The target is a bacterial addiction module antitoxin.

Target sequence: MAKYKISFKKSVGKDFKSIPKKDVPKILQKIESLADNPRAEGCIKLSGLDNYRIRQGLYRIIYEIRDAVLIINVIKVAHRSSVYKNN

Starting binder: QDLEEEIRWIIRRVIEDIREFIELLIELIRAIRRSAGSGEDGSNDTDSPEELRALMDQIEQNYETLRIRIEILFDLIEEARKERQQ

Predicted structure:
């Protein structure tokens, strides 16, 4: 099975700075698991693009799958309550 | 334990990001040489503007991912040091 490479959108750096450090390892583990299975059970395809959402605890991970180049680009990591905010 | 395992995993990812960064820079050098018409294989086969743009975007994306992983790595190392000193 082809293994995908994980990349991060630039803005994700700020996302991680707002996350308590105790929660970061499990979020990273979930993200890393996408390299082996980008459409794992529990992921939700978002409309209009190859964007997906998956959960880790109370956090949402939004990512893009680029199958042609085997890249998963993480777009956003946020607490579920802050994902609904307009700003 | 779980934190130390993640630190080791991130270090491996950083090393792979550095390797790919170097490979992408080498490909950029090759593309520049093709544009100079140096007479190698594909000496008259220059990359399109779109292909060069895509390569430069890949280099930038790899750099941003590397930078973010290094920032996380240092944050986790500091957290691990705090846990050991409590």

All structures and effects on binding described here are computed predictions, not measurements.

## Step 1: E64D and I72L

On the binder's second helix, E64 rests against target K10, and I72 against target F16 and L28. With both swapped, the design ranks better and becomes the parent. Each new residue keeps the same partners, so the contacts do not explain the gain.

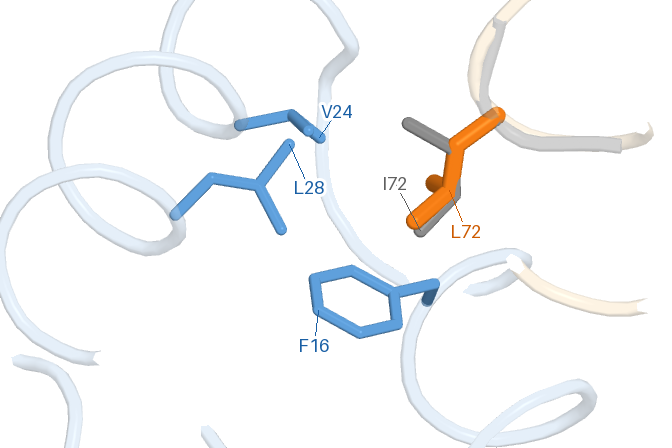
I72L beside target F16, V24 and L28, with the old side chain gray, the new one orange and target residues blue. In every panel, a dashed line is a polar contact in that particular model; the discussion ignores those that don't recur across predictions.

## Step 2: E20S and T65I

Binder E20, on the first helix, forms a salt bridge with target K5. T65, on the second, lies against target S7 and F8 and hydrogen-bonds to the F8 backbone. The variant ranks far worse and cannot be placed reliably. Serine lacks the charge and isoleucine the hydroxyl, and either loss could matter.

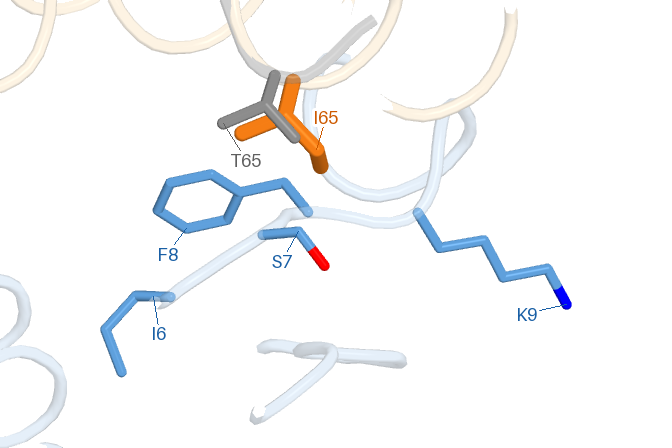
T65I, overlaid on the parent's pose, near target I6, S7, F8 and K9.

## Step 3: D64S and T65M

Binder D64 touches target K10, next to where T65 bonds to the target's strand. Predicted binding is much weaker, and the pose is uncertain. The swaps remove an acid beside a lysine and a hydroxyl beside the backbone, both plausible costs.

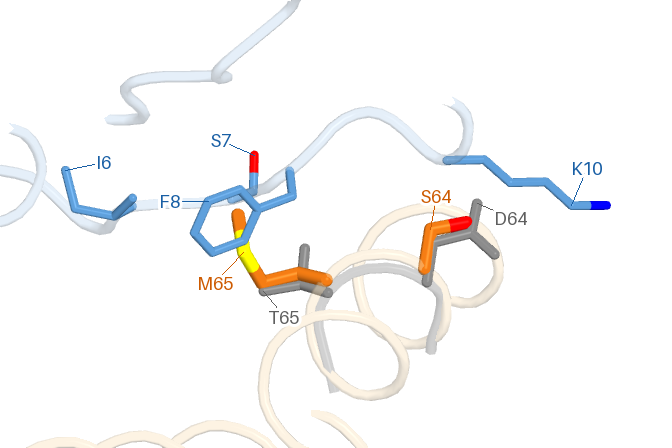
T65M and D64S, overlaid on the parent's pose, near target S7, F8 and K10.

## Step 4: D2S and E79K

Binder D2, in the opening loop, grazes target P25, K26 and Q29, while E79, on the second helix, meets target K21. This pair ranks far worse. S2 has no lasting contact, and K79 lies against target K21 and K22, where like charges probably repel. Binder L76 also loses target V24.

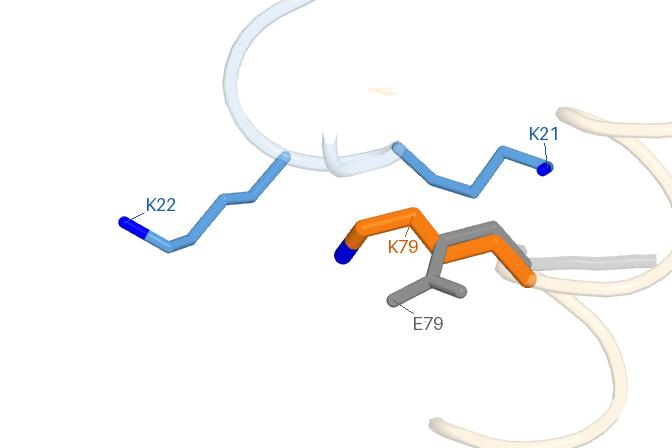
E79K beside target K21 and K22.

## Step 5: N62Y and E79D

Binder N62, on the second helix, only brushes target K5, and E79 reaches target K21. The design is predicted to bind far more weakly. No dependable pose emerges to show why, though tyrosine may crowd the strand or the shorter acid may fall short of the lysine.

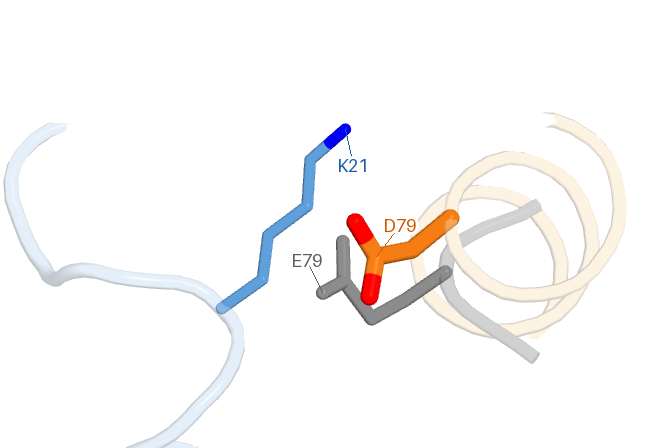
E79D beside target K21.

## Step 6: E6S and I68Q

Binder E6, on the first helix, contacts target P25 and L28. I68, on the second, nestles among target F8, K10, V12 and G13. The result ranks far below the parent. S6 keeps only P25. Q68 hydrogen-bonds to the backbone of target K9, V12 and G13, but binder R69 loses its salt bridge to target E32. The new bonds may not repay the loss of hydrophobic cover.

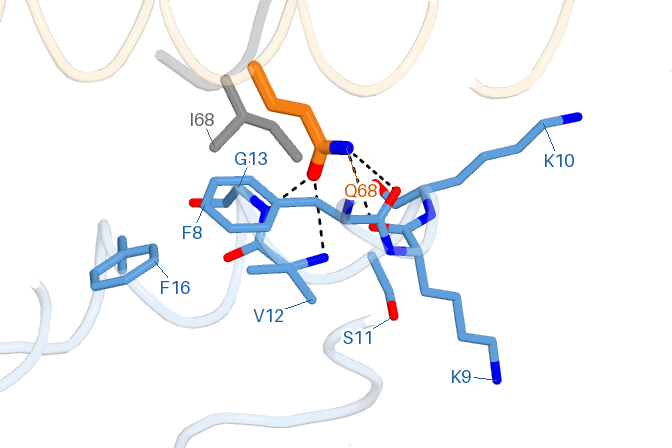
I68Q among target F8, K9, K10, V12 and G13.

## Step 7: T65L and R67D

Binder T65 holds the target's F8 backbone, and nearby R67 skims target K10. The ranking falls sharply, and the complex is poorly defined. An acid should suit a neighbouring lysine, so suspicion falls on leucine, whose side chain cannot hydrogen-bond.

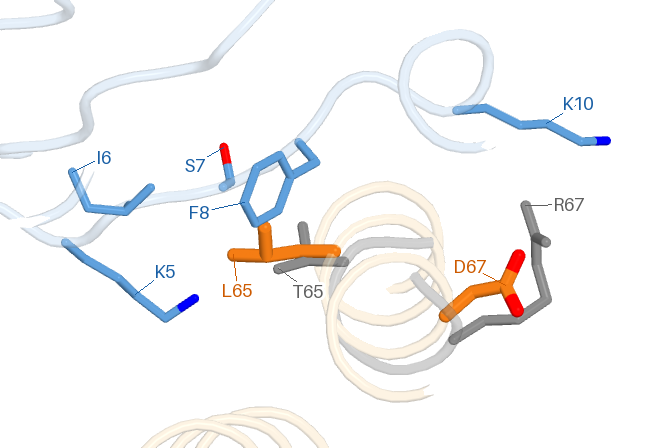
T65L and R67D, overlaid on the parent's pose, near target S7, F8 and K10.

## Step 8: E20Q and R69Q

Binder E20 pairs with target K5. R69, on the second helix, pairs with target E32, touches F8 and hydrogen-bonds to the target's I6 backbone. Much weaker binding is predicted. Q20 hardly reaches K5, and Q69 retains only F8. The lost salt bridges are a likely cause, and binder L72 and L76 also slip from target L28 and V24, respectively.

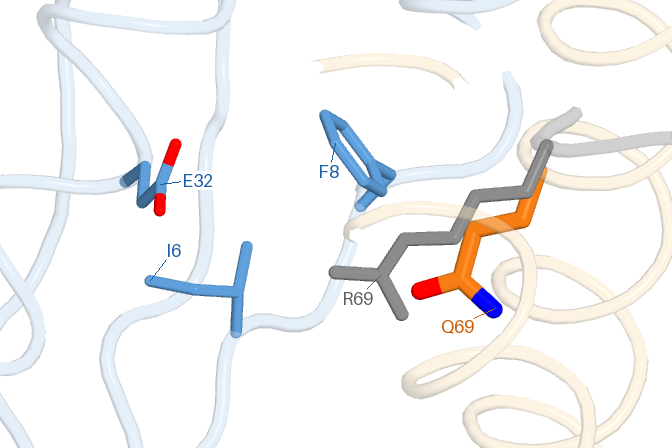
R69Q near target I6, F8 and E32.

## Step 9: E6F and W9Y

On the binder's first helix, E6 lies against target P25 and L28, and W9 against target E32. The variant ranks far better and becomes the parent. F6 spans target L28, Q29 and E32, while Y9 stays on E32. Binder L3, I10 and E79 gain target P25, E32 and K22, respectively, although some second-helix contacts lapse. A ring plausibly covers this helical face better than an acid near E32 does, but the swaps are not tested separately.

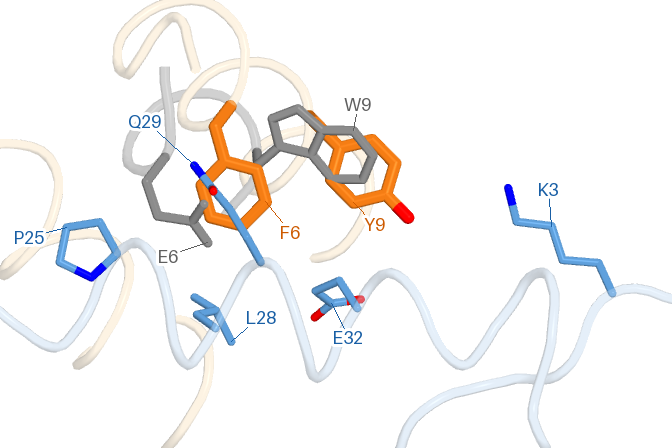
E6F and W9Y beside target P25, L28, Q29 and E32.

## Step 10: D57E and Q61F

On the binder's second helix, D57 has no lasting target contact, and Q61 hydrogen-bonds to the target's F8 backbone. The ranking is essentially unchanged, and the parent stays. E57 remains free, while F61 settles against target S7 and N73, perhaps making up in packing for the lost bond.

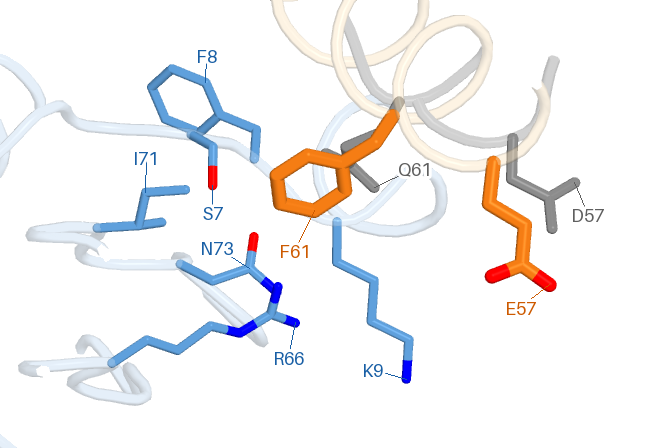
Q61F and D57E, with target S7, F8, K9 and N73.

## Step 11: A54L and D64E

Binder A54, on the second helix, sits clear of the target, and D64 touches target K10. The design ranks about level with the parent, which is retained. L54 is also clear of the target, and E64 still meets K10, so either acid appears to serve.

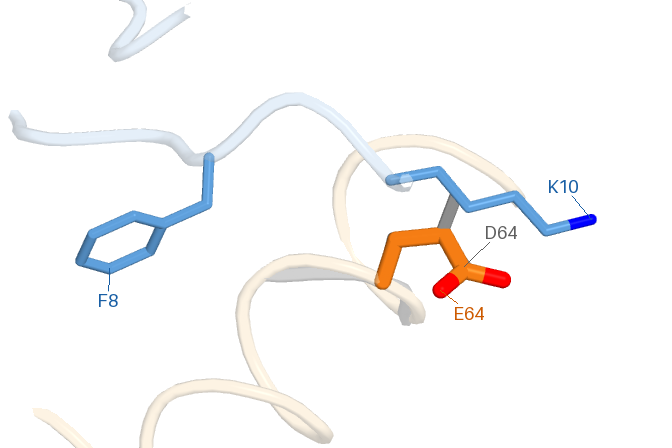
D64E near target F8 and K10.

## Step 12: I68V and L76H

Binder I68 contacts target F8, K10 and G13, while L76, two turns along, covers target P25 and L28. The pair is predicted to bind much more weakly. V68 trades K10 for F16. H76 shifts to target K21 and V24, bonding to the K21 backbone, and binder F6 loses target Q29 and E32. Smaller or more polar side chains may seat the helices less well.

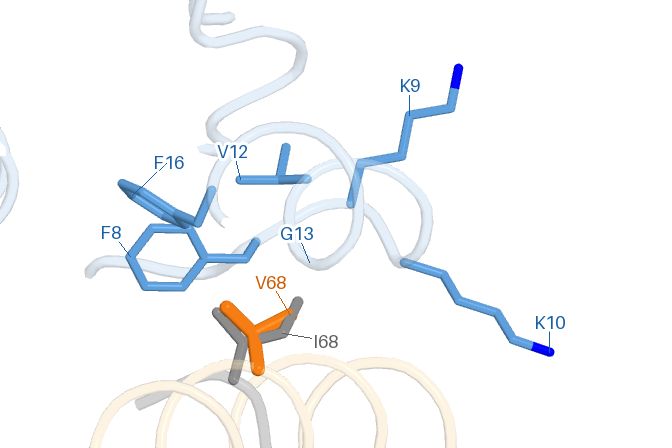
I68V among target F8, K10, G13 and F16.

## Step 13: Q61I and T65F

Binder Q61 and T65 both hydrogen-bond to the target's F8 backbone. The variant ranks far worse, with no trustworthy pose. Neither new side chain can make that bond, and because Q61's is dispensable in step 10, position 65 is the likelier cause.

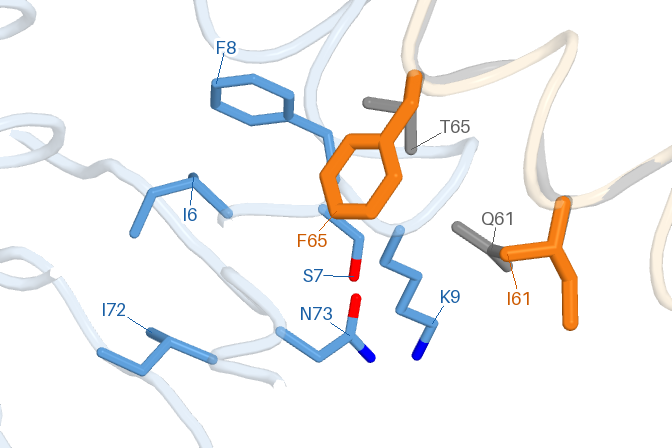
T65F and Q61I, overlaid on the parent's pose, near target S7, F8 and N73.

## Step 14: T65Q and L72Y

Binder T65 sits on target S7 and F8, and L72 on target F16 and L28. Predicted binding weakens greatly. Q65 preserves the backbone bond and Y72 adds target F8, while binder I10 loses target L28. The larger side chains may push the first helix away, but the contacts give no clear answer.

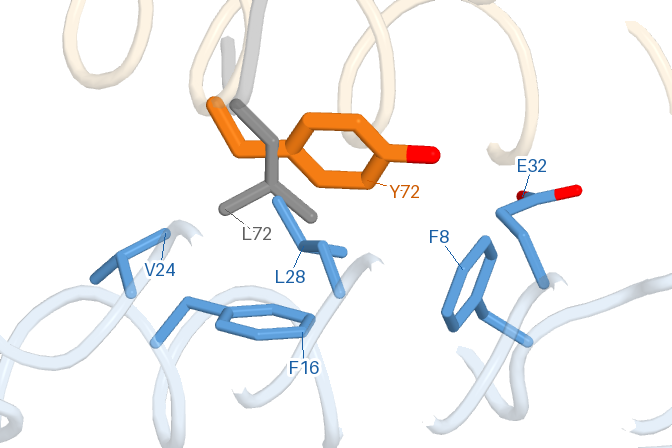
L72Y among target F8, F16, V24 and L28.

## Step 15: R67A and E71M

On the binder's second helix, R67 and E71 lightly touch target K10 and K17, respectively. The ranking holds about steady, and the parent is kept. A67 leaves the interface, while M71 lies against target G13 and K17. These positions seem peripheral, as the added packing brings no net gain.

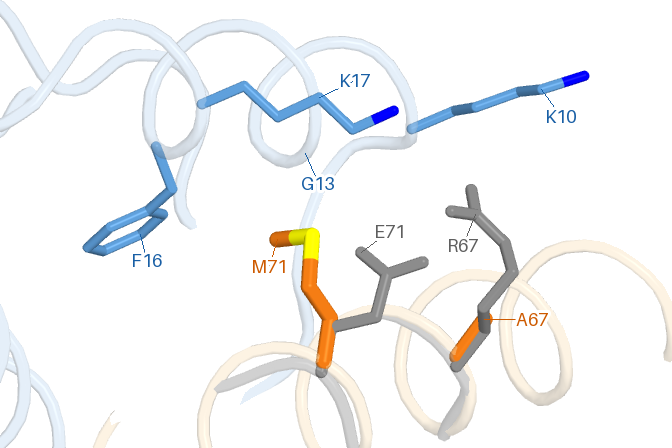
E71M and R67A near target K10, G13 and K17.

## Step 16: D2P and R69F

Binder D2 now has no persistent contact, while R69 bonds to the target's I6 backbone and pairs with E32. This design ranks worse. P2 stays off the target, and F69 rests against target I6, F8 and E32. Its packing probably does not fully replace arginine's charge and hydrogen bond.

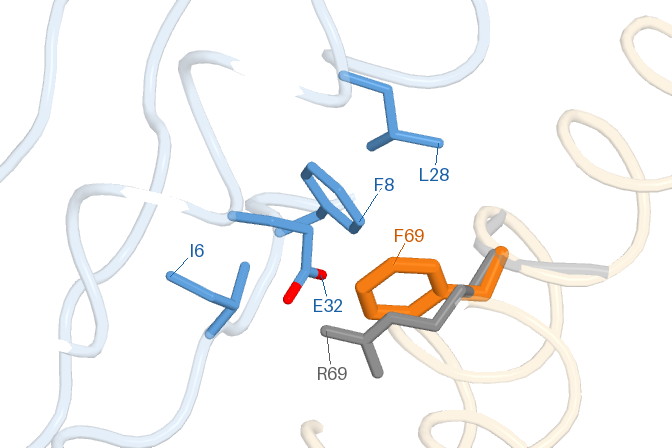
R69F near target I6, F8, L28 and E32.

## Step 17: F6L and I68R

Binder F6 covers target L28, Q29 and E32, and I68 fits against target F8, K10 and G13. Far weaker binding is predicted, and the pose is unresolved. Leucine offers less surface, and arginine would bring positive charge to a partly hydrophobic site beside K10.

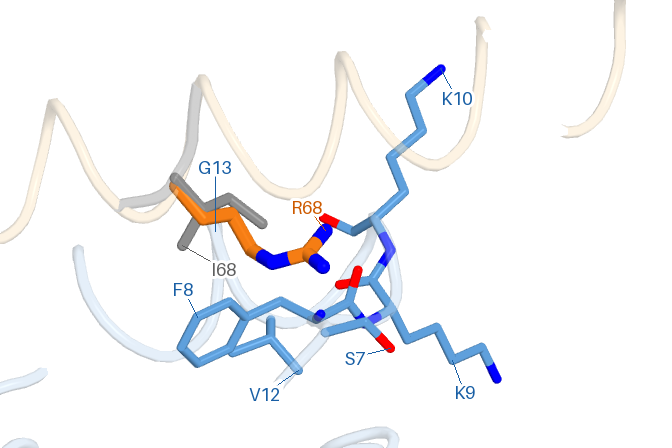
I68R, overlaid on the parent's pose, near target F8, K10, V12 and G13.

## Final design

The best design comes from step 9 and carries E6F, W9Y, E64D and I72L. It ranks far better than the start, and its interface is predicted with confidence.

Final binder: QDLEEFIRYIIRRVIEDIREFIELLIELIRAIRRSAGSGEDGSNDTDSPEELRALMDQIEQNYDTLRIRIELLFDLIEEARKERQQ

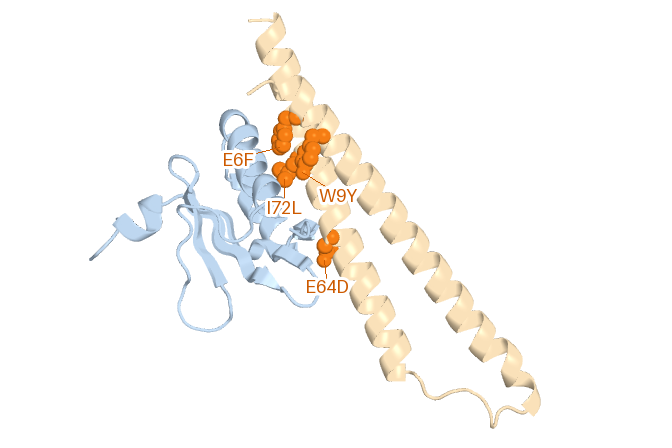
The final complex, with the target pale blue, the binder pale orange and side chains that differ from the start as orange spheres.

## What the target favors

Because every step pairs two swaps, preferences at single positions are inferences. The predictions favor a hydrophobic core: binder I68 against target F8 and G13, L72 against F16 and L28, and L76 against P25 and L28. On the binder's first helix, they favor F6 and Y9 together, over the target face bearing L28, Q29 and E32.

Polar anchors flank this core. Binder T65 bonds to the target's F8 backbone, and R69 to the target's I6 backbone and E32. Acids at binder positions 20, 64, 75 and 79 face target K5, K10, K21 and K22. Binder positions 54, 57, 61, 67 and 71 tolerate some change without clear gain.

The predictions argue against replacing T65, especially with a hydrophobic residue, and against polar or charged side chains at binder 68 and 76 or extra bulk at 72. They also disfavor neutralizing the salt bridges and placing positive charge beside the target's lysines.